# A nanobody against the Lumosvirus helix-turn-helix DNA binding domain protein

The nanobody covers a mixed surface on the helix-turn-helix DNA binding domain protein from Lumosvirus: a short helix and its flanking loops, bordered by strand and other helical residues. Polar side chains and exposed backbone lie among hydrophobic ones.

Target sequence: MSITLDDARADLSDKIEEGTECPCCGQFAKVYRVKFPATAVKLMIEMLKQHRNGVQWVHAPTAGPPGGNPVKARHWGLIEPMPDAVREDGSKRVGLWRLTTNGYAFVRGMLNVPKYANLFNNECLGLDASEGYVSAEEALGHNFNYRELMAGV

Starting nanobody: QVQLVESGGGSAQPGGSLRLSCAVSGSISGDYLVGWFRQAPGKQRELVARIFSPLGFINYADSVKGRFTISRDNGWNTVYLQSNSLKPEDSAVYYCNVFYVEDPGYEAYYYWGQGTQVTVSS

This is the structural model for those sequences.
């Protein structure tokens, strides 16, 4: 049985939410629904502390907690990477981020965000509020004390 | 600088509807939030609804969920609050608000309109 490219695209589109193998290349393709991570909140609080001390661009690998992927907050529009950062020797600066206005508002409890993002190949297809919105304190969860962390801000 | 002009307030009977508008003029670099707040006599000003300018997701106060809808035009020149199933406790002065932060130090800036009165008869 042969499958045309158009037939393969239609089949993949119908099944991508549950996950399926691409009929053209055989790689597994799936949309991942990703919950807003607690590690992102920790990173953003530290970024706010550094911003208040005049550090405009924060090195996320150093500022964030070990483990996890706290820069997933970018999918919610809460942080942004430094554009085209290059050192004087021509090497590219990596890992530099800052809070957006919405990131500031979220960390300060002024904005709640959709609890999930839908990702495909690390690209955000959209935010998913079907299970509601979450505050920074709620997303941080039981392992951390939001009020204590924000006291040094 | 940013200027905000509210309109569309007035009187309504319980169960009625009003559509509030906020004309937003001036320039803002970067992203920002636009929202509606309200203040009844003797009460603190409270958030009603807020929308994020580039992505368009929305926060509502619990007291208005399912009854009020915030929306905007494509150019973000006007933000609307469609207020349905109005109750006497919705009576307040409604304010449009723009919020953003600027470098350095991430100073917060708020711009407010003059407000528009909504009165729902008891």
């Amino acid at each position: 049985m042969s499958i045309t490219l158009d037939d393969a695209r239609a089949d993949l589109s119908d099944k991508i939410e549950e996950g399926t193998e691409c009929p053209c290349c055989g790689q597994f393709a799936k949309v991942y629904r990703v919950k807003f991570p607690a590690t992102a909140v920790k990173l953003m609080i530290e970024m706010l502390k550094q911003h208040r001390n005049g550090v405009q661009w924060v090195h996320a690998p150093t500022a964030g907690p070990p483990g996890g992927n706290p820069v997933k907050a970018r999918h919610w529009g809460l942080i942004e990477p430094m554009p085209d950062a290059v050192r004087e020797d021509g090497s590219k600066r990596v890992g530099l981020w800052r809070l957006t206005t919405n990131g500031y508002a979220f960390v300060r409890g002024m904005l709640n965000v959709p609890k999930y993002a839908n990702l495909f190949n690390n690209e955000c297809l959209g935010l998913d509020a079907s299970e509601g919105y979450v505050s920074a304190e709620e997303a941080l969860g039981h392992n951390f004390n939001y009020r204590e962390l924000m006291a040094g801000v | 600088q940013v200027q905000l002009v509210e309109s569309g307030g007035g009187s309504a009977q319980p169960g009625g509807s009003l559509r509030l508008s906020c004309a937003v003029s001036g320039s803002i670099s970067g992203d920002y939030l636009v929202g509606w707040f309200r203040q009844a006599p003797g009460k603190q000003r409270e958030l009603v609804a807020r929308i994020f300018s580039p992505l368009g997701f929305i926060n509502y106060a619990d007291s208005v969920k399912g009854r009020f809808t915030i929306s905007r035009d494509n150019g973000w020149n006007t933000v609307y609050l469609q207020s349905n199933s109005l109750k006497p406790e919705d009576s307040a002065v409604y304010y449009c608000n723009v919020f953003y932060v600027e470098d350095p130090g991430y100073e917060a800036y708020y711009y407010w309109g003059q407000g528009t009165q909504v009165t729902v008869s008891s």

Numbering is sequential along each chain, with no antibody scheme. All structures are computed, and each verdict on binding is a prediction drawn from the modelled interface, never a measurement.

At the outset, the binder's CDR1 meets target T101, CDR2 lies along target M110 to P114, and CDR3 covers target T101 and Y104. Each variant is compared with the template, the best design up to that point.

## 1. F52H/N59Y

F52H/N59Y ranks worse than the starting template. In CDR2, F52 rests against target N102, while N59 hydrogen-bonds to the backbone of target N112. Histidine makes the first site more polar and tyrosine enlarges the second, but the variant cannot be placed reliably, so neither can be singled out.

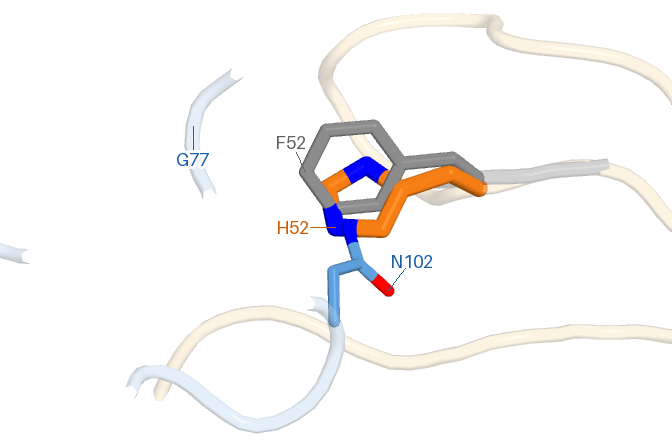
F52H near target G77 and N102, overlaid on the template's pose, with the old side chain gray, the new one orange and target residues blue. Each close-up shows one of several predicted models, with close polar atoms joined by dashes; a bond that most other predictions lack is treated as absent in the text.

## 2. L33Q/N59L

With L33Q/N59L, predicted affinity decreases. L33 in CDR1 only grazes target T101, N102, A105 and L111. Glutamine brings a polar group to this partly hydrophobic spot, while leucine at 59 cannot make the side-chain hydrogen bond. Either could matter, and no dependable pose emerges.

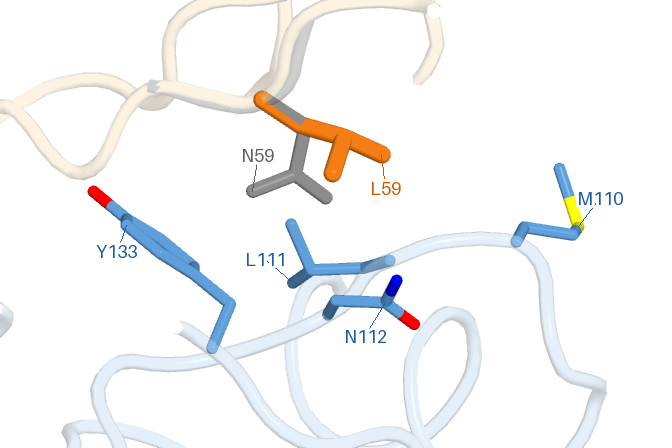
N59L overlaid on the template's pose, beside target M110, L111, N112 and Y133.

## 3. L33Y/N59F

L33Y/N59F underperforms in silico. Aromatic rings replace both the lightly touching leucine and the asparagine that bonds to target N112. Crowding is plausible, though the binding mode is too uncertain to show it.

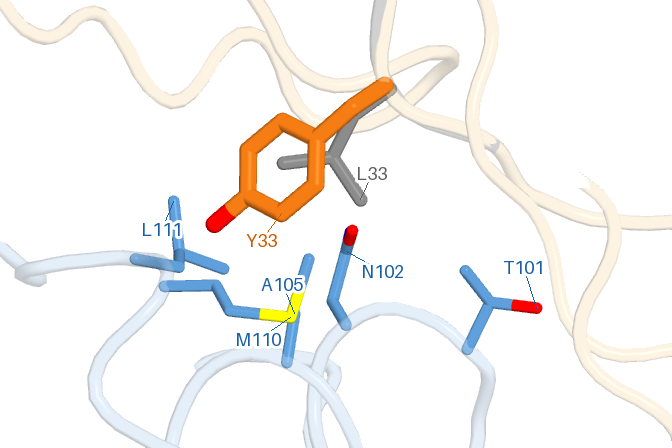
L33Y overlaid on the template's pose, among target T101, N102, A105, M110 and L111.

## 4. V101W

V101W makes the modelled interaction weaker. The binder's V101, in CDR3, nestles against target T101 and Y104 and hydrogen-bonds to that threonine through its backbone. The variant finds no convincing pose, suggesting that tryptophan is too large for so close a fit.

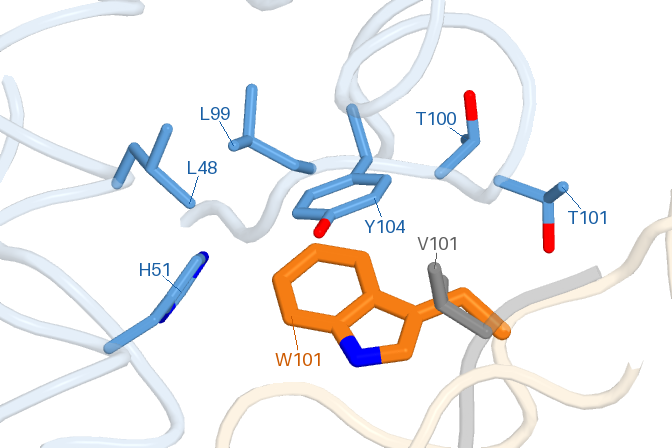
V101W with target L48, H51, L99, T100, T101 and Y104.

## 5. D31Q

D31Q ranks worse. D31, in CDR1, hydrogen-bonds to target T101 through its own backbone, and its side chain bonds to the threonine's backbone. Glutamine is longer and neutral, and leaves the placement uncertain. A short carboxylate probably suits this site better.

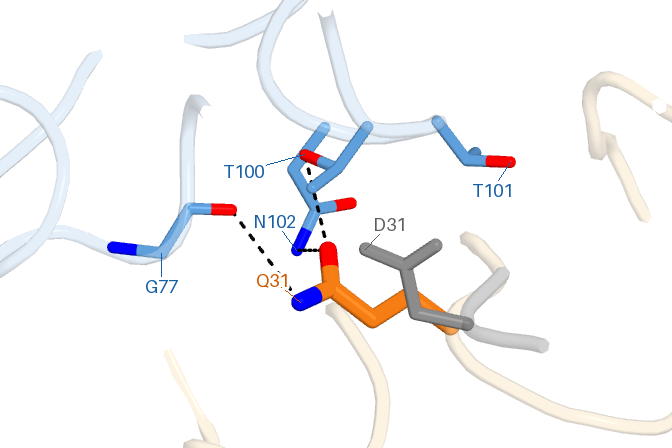
D31Q beside target G77, T100, T101 and N102.

## 6. D31L/F52V

Predicted affinity decreases for D31L/F52V. Leucine cannot reproduce the aspartate's side-chain bond to target T101, and valine offers less surface to target N102 than phenylalanine. Without a trustworthy pose, their effects remain entangled.

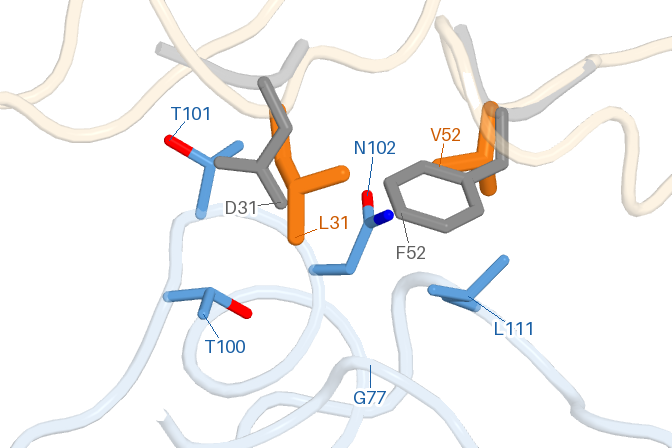
D31L/F52V overlaid on the template's pose, with target G77, T100, T101, N102 and L111.

## 7. L55M/Y110F

L55M/Y110F ranks about level with the template, which stays. In CDR2, methionine merely brushes target W76 and L127, as leucine does. In CDR3, phenylalanine keeps the tyrosine's contact with target M110, so the hydroxyl appears dispensable.

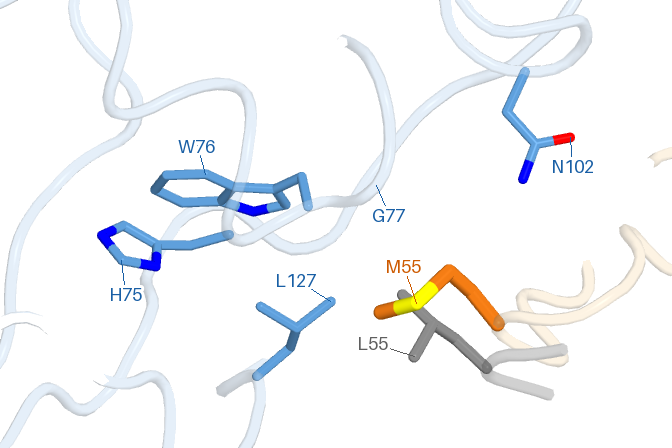
L55M near target H75, W76, G77, N102 and L127.

## 8. I58A

With I58A the modelled interaction gets much stronger, and this variant becomes the template. Either residue at this CDR2 position hydrogen-bonds to target Y133 through its backbone. Nearby, target L111 loses contact with the binder's F57 and gains it with N59. A smaller side chain may let the loop settle differently, but these shifts hardly explain so large a gain.

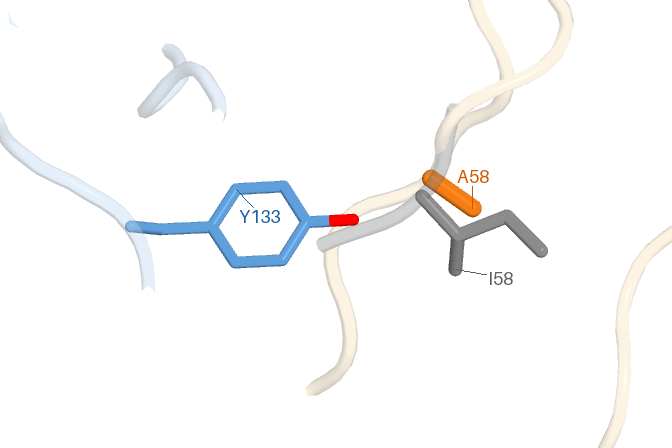
I58A beside target Y133.

## 9. Y106F/A108L

Y106F/A108L outperforms the template in silico, and both CDR3 edits are carried forward. F106 keeps the ring's contacts with target H51, L99 and Y104, but loses the hydrogen bond to the L99 backbone. L108 lies against target Y104, which alanine scarcely reaches.

Elsewhere, the binder's L33 gains contact with target A105, and its D103 loses a hydrogen bond to target Q56. Added hydrophobic contact may outweigh the lost bonds, although neither edit is tested alone.

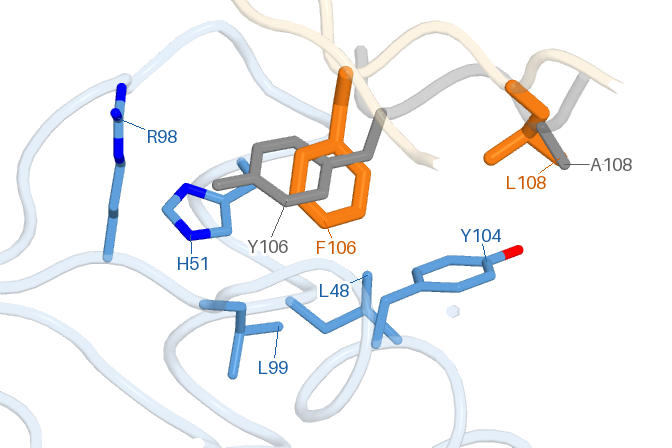
Y106F/A108L with target L48, H51, R98, L99 and Y104.

## 10. D31R

D31R causes a steep decrease in predicted affinity. In the current template, D31 hydrogen-bonds to the side chains of target T100 and N102 and the backbone of T101 and N102. This resembles an acidic group capping the start of a helix, where backbone NH groups are exposed. Long, positive arginine is poorly suited to that role, and the pose becomes unreliable.

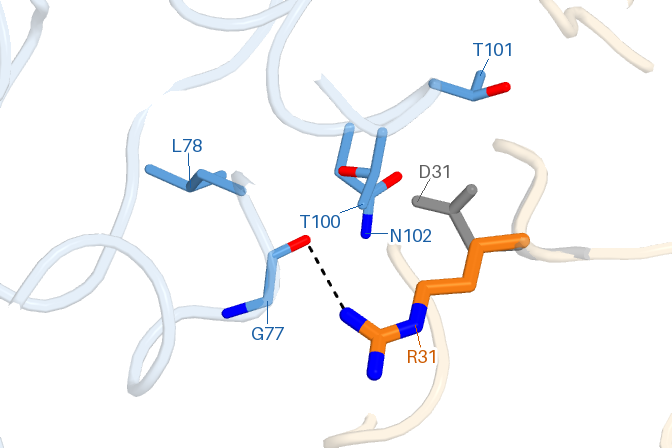
D31R among target G77, L78, T100, T101 and N102.

## 11. D31A/L108M

D31A/L108M ranks far worse. A31 retains only its backbone hydrogen bond to target T101, while M108 still contacts target Y104. The lost aspartate network is the likelier cause, in line with the other edits at 31, though methionine may contribute.

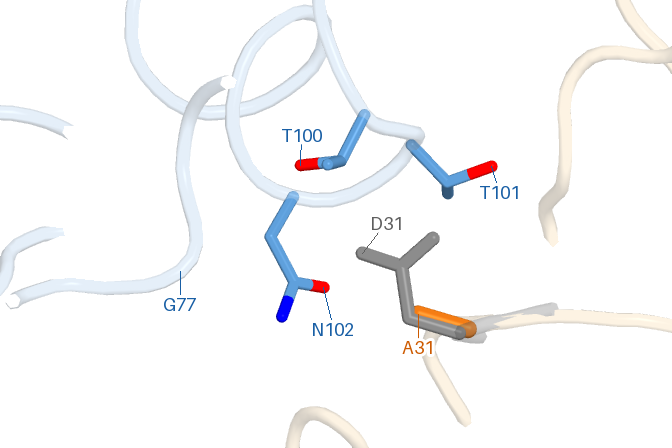
D31A beside target G77, T100, T101 and N102.

## 12. F99Q/V101M

The modelled interaction gets much weaker with F99Q/V101M. The binder's F99 spans target T101, Y104 and M110, with V101 sharing the threonine and tyrosine. Replacing a ring with an amide and a compact side chain with a long one probably disrupts this CDR3 cluster, but no credible pose remains to confirm it.

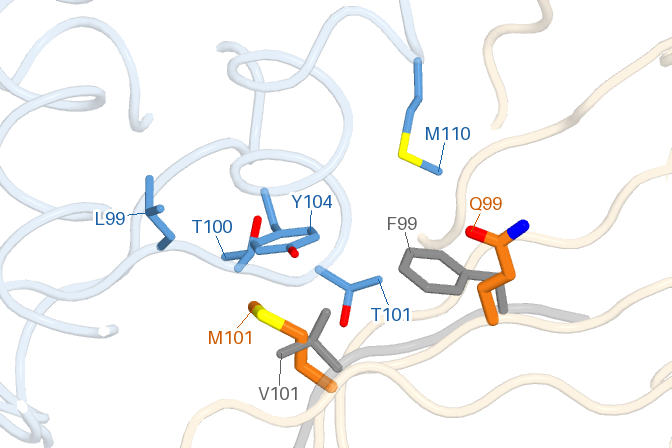
F99Q/V101M with target L99, T100, T101, Y104 and M110.

## 13. N59L

N59L on its own underperforms badly in silico, and its placement is uncertain. Leucine is similar in size to asparagine but lacks the amide that bonds to the backbone of target N112. That loss, or leucine's different shape, could be responsible.

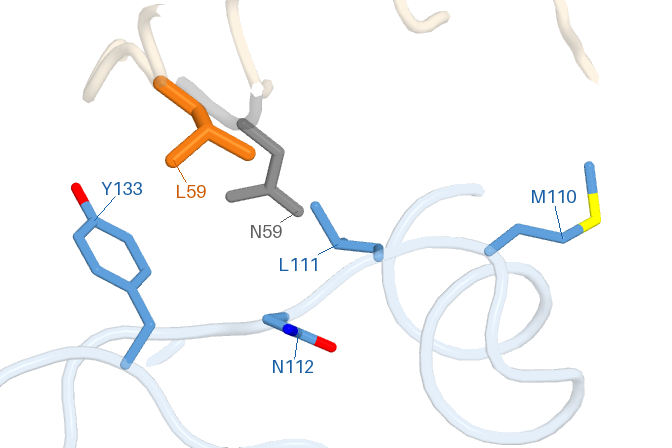
N59L beside target M110, L111, N112 and Y133.

## 14. F52N/N59I

F52N/N59I leaves predicted affinity essentially unchanged, and the template stays. I59 gives up the hydrogen bond and only skims target M110 and N112. N52 keeps the contact that F52 now makes with target L111 and adds target N102. The binder's D31 also gains packing with N102, while its L55 loses target W76.

The hydrogen bond at 59 is therefore not indispensable. N52 may compensate, or isoleucine may fit where leucine does not.

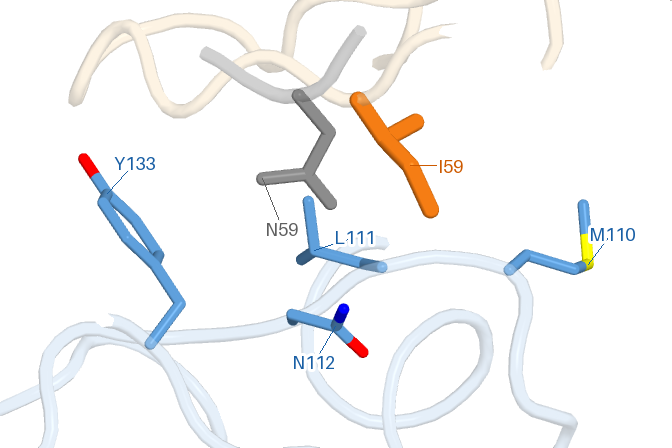
N59I beside target M110, L111, N112 and Y133.

## 15. Y100F/D103K

Predicted affinity increases with Y100F/D103K, and both CDR3 edits join the template. F100 touches target T101 more lightly than the tyrosine does. D103, salt-bridged to target R98 in the starting design, by now only grazes target Q56, whereas K103 lies against target R98 and T100. The binder's F106 also gains contact with target Q56 and R98.

Lysine beside arginine is unlikely to help electrostatically, so packing by its long chain is a more plausible benefit. The pair must share the credit.

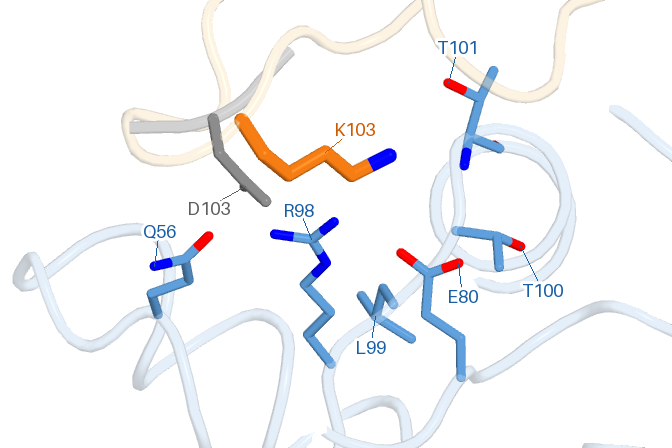
D103K with target Q56, E80, R98, L99, T100 and T101.

## 16. K103E/P104R

K103E/P104R ranks far worse, so the template stands. E103 forms no salt bridge with target R98, only a hydrogen bond from its own backbone. R104 likewise trades the proline's packing against target Q56 for a backbone bond.

Despite some new contacts elsewhere, the binder's D31 loses its hold on target T100 and its bond to the T101 backbone. Removing proline may loosen CDR3 and shift the binder, but the edits are not separated.

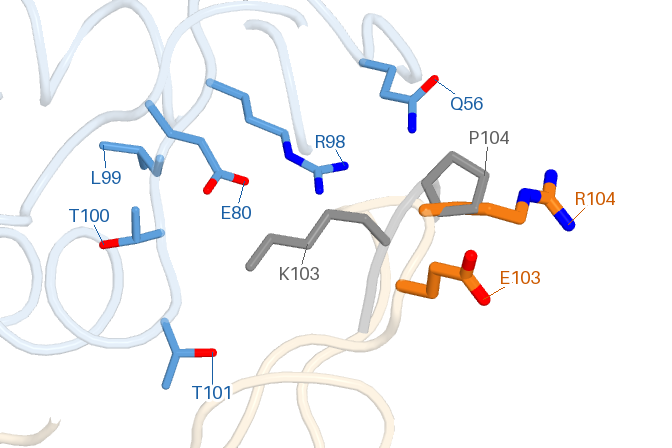
K103E/P104R with target Q56, E80, R98, L99, T100 and T101.

## What this target wants from a binder

The best design overall is variant 15, carrying I58A/Y100F/D103K/Y106F/A108L. It ranks far better than the start, with a confidently modelled interface, though real binding remains untested.

Final nanobody: QVQLVESGGGSAQPGGSLRLSCAVSGSISGDYLVGWFRQAPGKQRELVARIFSPLGFANYADSVKGRFTISRDNGWNTVYLQSNSLKPEDSAVYYCNVFFVEKPGFELYYYWGQGTQVTVSS

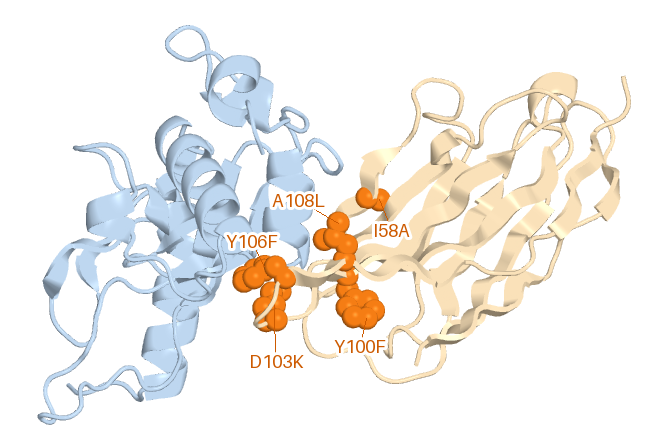
The whole final complex, with the target pale blue, the binder pale orange and side chains that differ from the start as orange spheres.

The predictions favor a short acidic side chain at binder position 31, bonded to target T100, T101 and N102. Every variant replacing it ranks worse. Around target T101 and Y104 they favor hydrophobic CDR3 residues: aromatic F99, compact V101 and, on the tyrosine, L108. The binder's K103, P104 and F106 extend the interface toward target H51, Q56 and R98, though the evidence for them comes from paired edits.

In CDR2, the predictions favor small alanine at 58. R50 and N59 bond to the backbone of target M110 and N112, while F57 covers target P114, L127 and Y133. Conservative changes at binder positions 55 and 110 appear tolerated.

The models argue against enlarging the binder's V101, making F99 polar, or combining an acid at 103 with arginine in place of P104. Leucine and aromatic rings at 59 are also best avoided, with isoleucine holding level in its one test, alongside N52.